Substitutions in a minibinder against a DUF1476 domain-containing protein

The starting design was an 83-residue minibinder that laid its strands against a largely helical surface of a DUF1476 domain-containing protein from Aurantimonadaceae. All structures and binding effects were computed with a model, not measured.

Target sequence: MSLNDRGHDHEGRYAHDEERKFRIEARATKLLGLWAAGKLGKTGTDGEAYAAQLVNLDLGAAGPQDVFARIRADFDAAGVQQSDHQIERHRTECLEEAEKQVAAS

Starting binder sequence: DVESVNAAVDGNRIYIRIRRREGGKTRASPATIPYPDDDEAAERAVEEAIRSLVPAEVDVKAIRKGDRVSFQVRLRLLDASAQ

Structure prediction before any mutation:
Amino acid sequence: MSLNDRGHDHEGRYAHDEERKFRIEARATKLLGLWAAGKLGKTGTDGEAYAAQLVNLDLGAAGPQDVFARIRADFDAAGVQQSDHQIERHRTECLEEAEKQVAAS
Amino acid sequence: DVESVNAAVDGNRIYIRIRRREGGKTRASPATIPYPDDDEAAERAVEEAIRSLVPAEVDVKAIRKGDRVSFQVRLRLLDASAQ
């Protein structure tokens, strides 16, 4: 099989640090989604469904901005008093927690 | 032009994102799929997901170390005249 100029081989094993960063990103967005769901009064499977929607947004082109925009809109519609800075700070805390959880697994 | 391919397992799901450059823009194409019954099925699922995201020849191997699975992905984009 010949390679063309636009094709590349990508190896997940040799990109171990990049794979771990990707896992941390997805896990952090799940944790952020669960936190936001709690502020919206969503629990159990409703909270998990909300978090899953945010993870799907996170994987897209504008990822973190789409997640932020969704949380911002939902909080505004529900009257949840969380500032933009509070949401951003919690995202940072979720990244730290996700790193711990991925390292323990 | 593929800038990156990410495929990783977290919990019971496989997360995939392909970033590629098209016309000077970076485009991210995501997929999220449940982890199937075994690692061989996971290889096929990741291959199918990538093919649904980009026109490419794809070969995927799942590499298990203990309870962790990683994916080795090899892909070659097909040109527009071949697709």

Binder N6 and A8 (strand 1) and Y15 and R17 (strand 2) gathered around target F22. Binder D10 formed a salt bridge with target R27, as did binder R17 with target E25. Target R23 hydrogen-bonded to the backbone of binder V9 and lay near binder R68. On strand 3, binder A28 and P30 covered the target stretch from L59 to A61. Each mutant was made from, and compared with, the best binder so far, called the reference.

Mutant 1. Predicted affinity (R17L): a large decline from the reference. On strand 2, binder R17 had rested against target F22 and L59 while pairing with target E25. Leucine is hydrophobic but shorter and uncharged, and the mutant could not be placed reliably on the target. Loss of the salt bridge was a plausible cause, and R17 was kept.

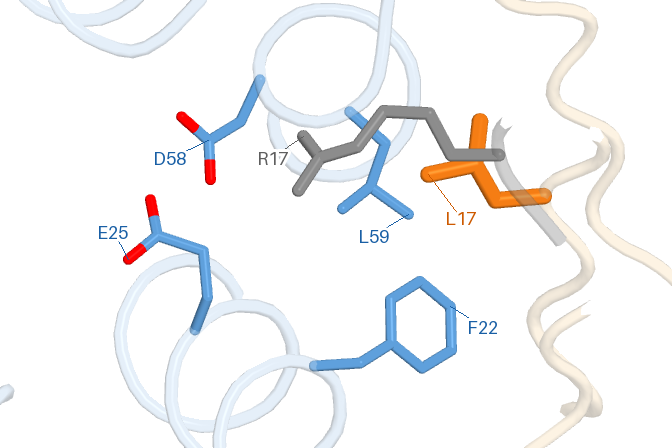
Binder R17L near target F22, E25 and L59, with the old side chain in gray, the new one in orange and target residues in blue. These views use one predicted model apiece and draw its polar contacts as dashes; the text follows the consensus of the predictions, so the two can differ.

Mutant 2. The binder bearing Y15A was predicted to stick to the target less well than the reference. The ring of binder Y15, on strand 2, had spanned target F22, A26, V55 and L59. Alanine reached only F22, and the binder moved. This hydrophobic patch appeared to need a large side chain to cover it, so Y15 stayed.

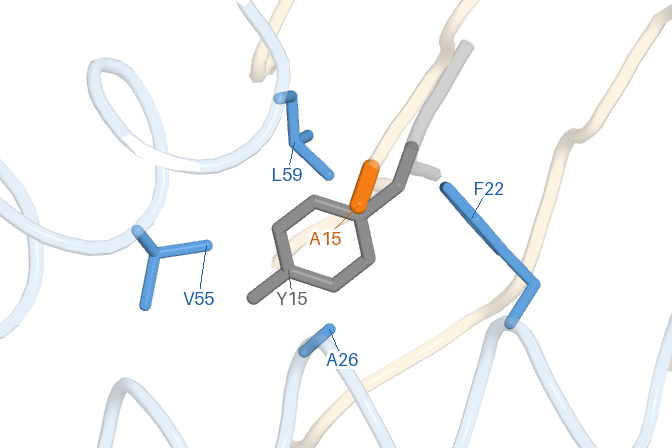
Binder Y15A with target F22, A26, V55 and L59.

Mutant 3. With N6F, modelled binding was essentially unchanged. On strand 1, binder N6 had touched target F22, and phenylalanine extended this to target E18 and E19. The binder also repositioned, so that its D10 paired with target K30, its R13 met target A52 and its T32 hydrogen-bonded to target N56. The added contacts brought no net benefit, and the substitution was not carried forward.

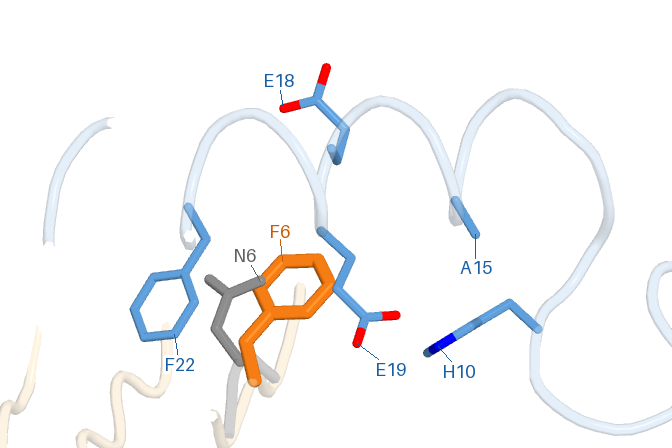
Binder N6F near target E18, E19 and F22, with the old binder laid onto the new pose.

Mutant 4. The R13H+T32I mutant was compared with the reference, and its predicted binding was judged better. Neither arginine nor histidine at binder position 13, on strand 2, held a lasting target contact. On strand 3, binder T32 had also lacked one, whereas isoleucine settled against target A52, V55 and N56. Added nonpolar contact with that helix was the likelier explanation, although the substitutions were not tested separately. Both entered the new reference.

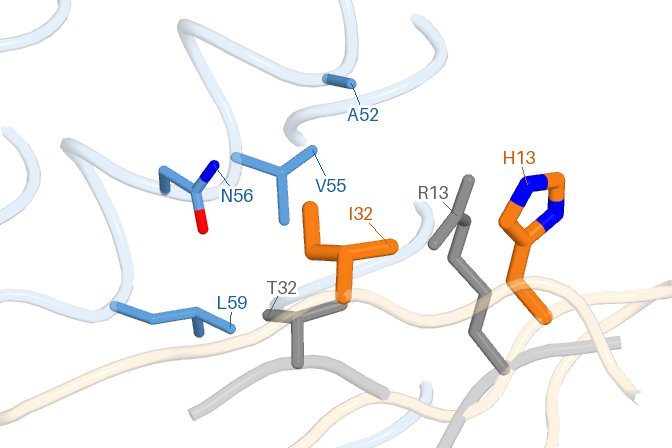
Binder R13H+T32I, shown with target A52, V55, N56 and L59.

Mutant 5. Predicted affinity (D10K): a steep fall from the reference. Binder D10, on strand 1, had been forming salt bridges with target R23 and R27. With lysine there, no dependable bound arrangement emerged. Reversing the charge presumably replaced attraction to these arginines with repulsion, and D10 was retained.

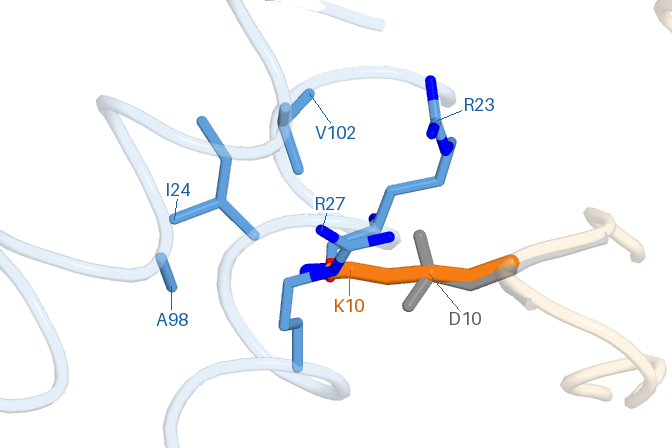
Binder D10K near target R23 and R27, with the mutant laid onto the earlier design's pose.

Mutant 6. The binder bearing P30E was expected to hold the target far more weakly than the reference. Binder P30, on strand 3, had nestled against target N56 and L59, and the model could not settle on a pose for the mutant. A compact, nonpolar ring probably suited this close approach better than a longer, charged side chain that is costly to shield from water. The substitution was dropped.

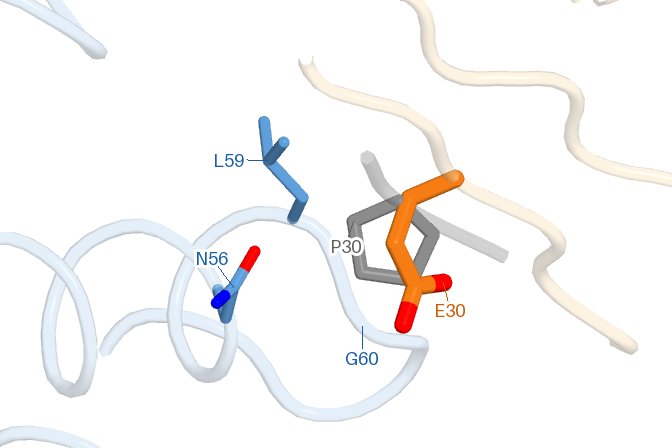
Binder P30E with target N56, L59 and G60.

Mutant 7. With R76W, computed binding stayed about the same. Binder R76, on strand 5, had no regular partner on the target, and tryptophan only grazed target H8, in a loop. Elsewhere, binder R68 gained a hydrogen bond to target H16. Position 76 seemed too peripheral for a large aromatic group to help, and the reference stood.

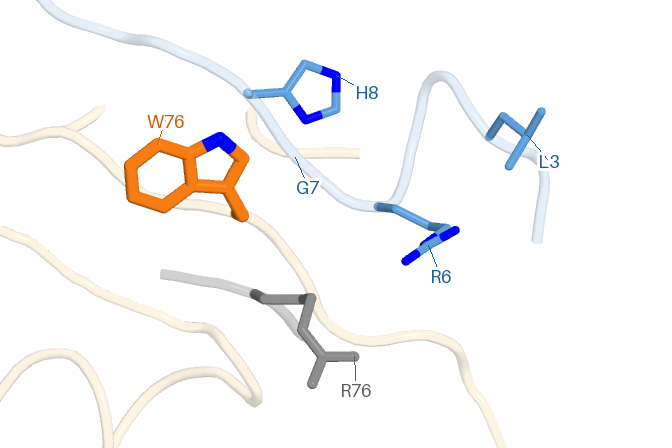
Binder R76W with target L3, R6, G7 and H8.

Mutant 8. The D10N+I32V mutant was set against the reference, and its predicted binding was judged far worse. Binder D10 had paired with target R23 and R27, and binder I32 had lain against target A52, V55 and N56. The mutant's placement was too uncertain to assign new contacts. Asparagine keeps aspartate's size without its charge, while valine is a carbon smaller than isoleucine. Lost charge attraction would agree with D10K, but I32V may have contributed. Neither was kept.

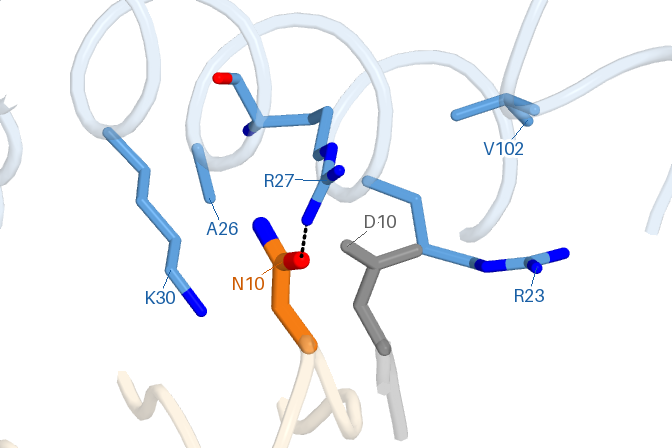
The D10N substitution in the binder, with target R23, R27 and K30.

Mutant 9. Predicted affinity (P30F): a large decline from the reference. Phenylalanine at binder position 30 kept proline's contacts with target N56 and L59 and added F22 and V55. However, the binder shifted, its D10 lost the salt bridge to target R23, and its I32 left target N56. The bulky ring seemed to make room at the expense of other interactions, and proline's backbone restraint may also have been missed. P30 stayed.

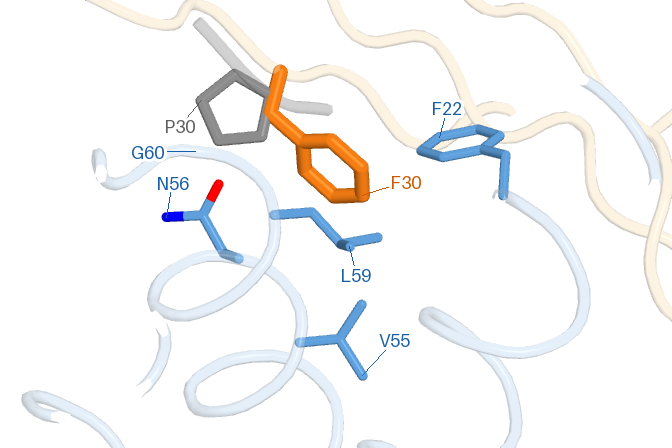
Binder P30F with target F22, V55, N56 and L59.

Mutant 10. The binder bearing Y15F+I32R was predicted to stick less well than the reference. In an altered pose, binder F15 kept the tyrosine's contacts with target F22 and V55 but exchanged target A26 for L59. Binder R32 reached only target A52, giving up isoleucine's hold on V55 and N56. Poorer coverage of that helix was a reasonable explanation, though the missing tyrosine hydroxyl could not be excluded. Both substitutions were discarded.

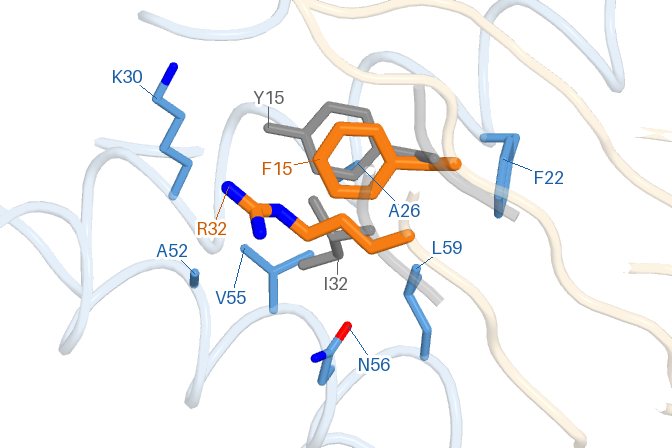
Binder Y15F+I32R with target F22, A26, A52, V55, N56 and L59.

Mutant 11. With A7V, modelled binding improved. Binder A7, on strand 1, had only brushed target F22, and valine made similarly faint contact with target E19 and F22. The pose adjusted, and binder D10 came to lie more snugly against target R23. Valine's own contacts hardly explained the gain, so its effect may have been indirect, perhaps through its preference for strand conformations. This mutant became the reference.

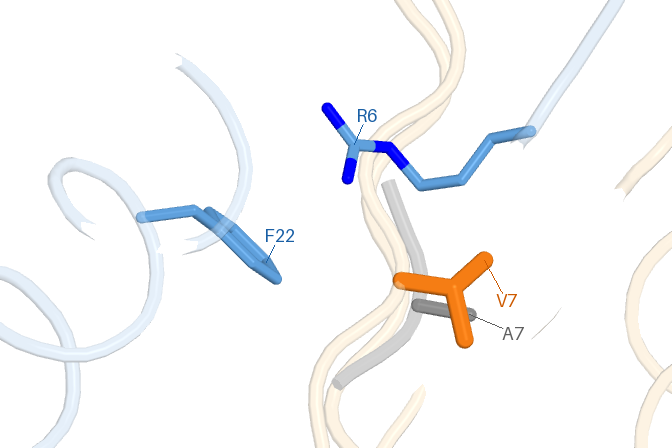
Binder A7V with target R6 and F22.

Mutant 12. The P30F+F71Y mutant was weighed against the reference, and its computed binding was much worse. Binder P30 had touched target N56, L59 and G60, to which phenylalanine added F22 and V55. On strand 5, binder F71 had made no stable target contact, and tyrosine just reached target E19. As the pose moved, binder R17 parted from target L59 and binder I32 from target N56. The result resembled that of P30F alone, leaving the effect of F71Y unresolved. Neither was adopted.

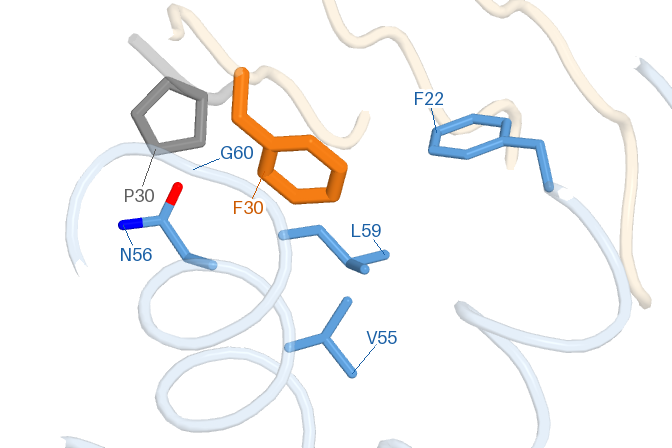
The P30F substitution in the binder, with target F22, V55, N56, L59 and G60.

Mutant 13. Predicted affinity (A28K): an improvement over the reference. Binder A28, on strand 3, had sat against target G60. Lysine preserved that contact and, with a shift in pose, hydrogen-bonded to the backbone of target A61 in the adjoining loop. Its length and terminal amine probably let it reach a carbonyl that alanine could not engage. A28K was carried into the reference.

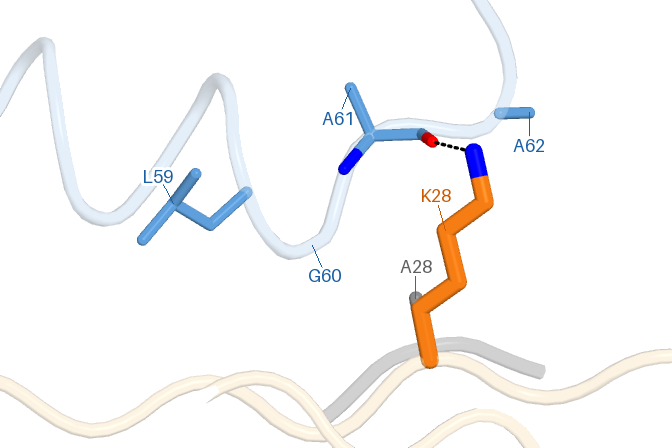
Binder A28K with target L59, G60, A61 and A62.

Mutant 14. The binder bearing R68Y was expected to hold the target less well than the reference. Binder R68, on strand 5, had stood close to the similarly charged target R23. Tyrosine removed that apparent repulsion and hydrogen-bonded to target E19, while the binder changed position. These local changes looked favorable and did not account for the decline. R68 was retained.

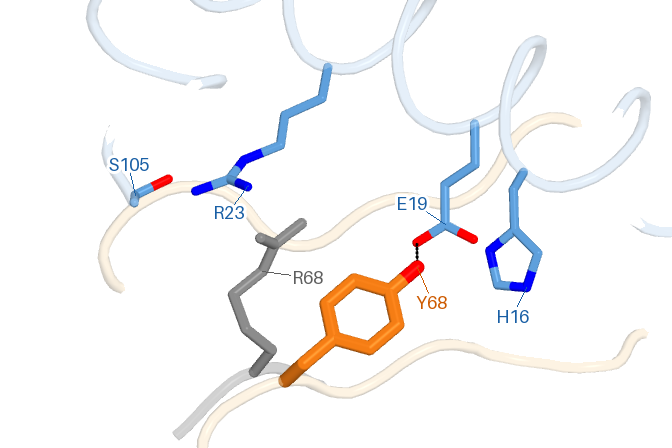
Binder R68Y with target H16, E19 and R23.

Mutant 15. With P30F+R74K, modelled binding was severely compromised. Binder position 74, on strand 5, made no persistent target contact as either residue. Binder F30 added target V55 and N56 to proline's contacts with L59 and G60, but binder Y15 and R17 both lost target L59, and binder I32 lost target N56. As in the earlier P30F mutants, the ring appeared to displace its neighbors from the target. The reference was unchanged.

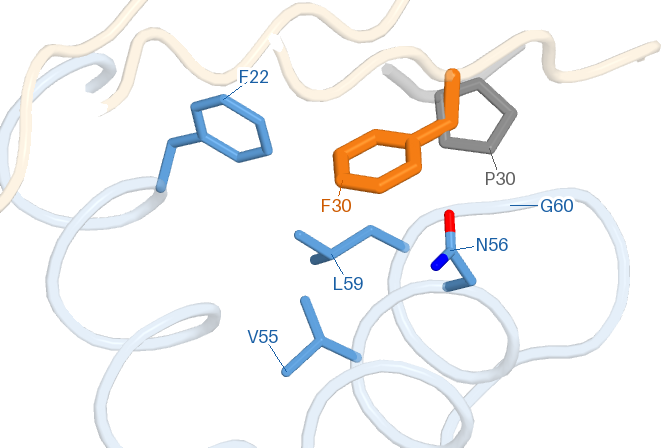
The P30F substitution in the binder, with target V55, N56, L59 and G60.

Mutant 16. The R17V mutant was compared with the reference, and its predicted binding was judged far worse. Valine at binder position 17 still touched target F22 and L59, but the salt bridge to target E25 was gone. A new hydrogen bond from binder K28 to the backbone of target G60 did not compensate. Together with R17L, this suggested that hydrophobic contact could not replace arginine's charge and reach. R17 was kept.

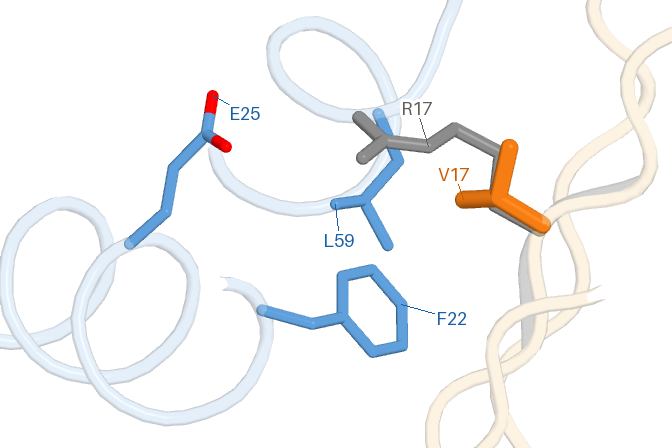
Binder R17V with target F22, E25 and L59.

The best design overall was mutant 13, which carried A7V+R13H+A28K+T32I. Its predicted binding was far better than that of the starting design, and its interface was modelled with confidence.

Final binder sequence: DVESVNVAVDGNHIYIRIRRREGGKTRKSPAIIPYPDDDEAAERAVEEAIRSLVPAEVDVKAIRKGDRVSFQVRLRLLDASAQ

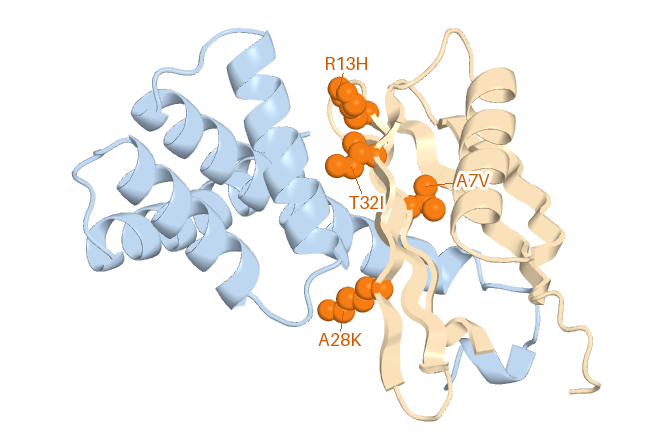
The whole final complex, with the target in pale blue, the binder in pale orange and the side chains that differ from the start as orange spheres.

For this target, the predictions favored a binder that covered the hydrophobic patch of target F22, A26, V55 and L59 and matched the charges beside it. That meant a large aromatic side chain at binder position 15, an acidic one at position 10 facing target R23 and R27, and arginine at position 17 reaching target E25. Along binder strand 3, they favored compact proline at 30, lysine at 28 for the backbone of target A61, and isoleucine at 32 against target V55 and N56, although that isoleucine's gain was seen only together with R13H. Valine at binder position 7 helped despite little direct contact.

The predictions disfavored reversing the charge at binder position 10, and probably neutralizing it too, as well as aliphatic replacements at 17, alanine at 15, glutamate or phenylalanine at 30, and tyrosine at 68. Aromatic groups at binder positions 6 and 76 offered no clear advantage. Extra contacts alone were a poor guide to predicted binding, especially when they came at the cost of those made by neighboring binder residues.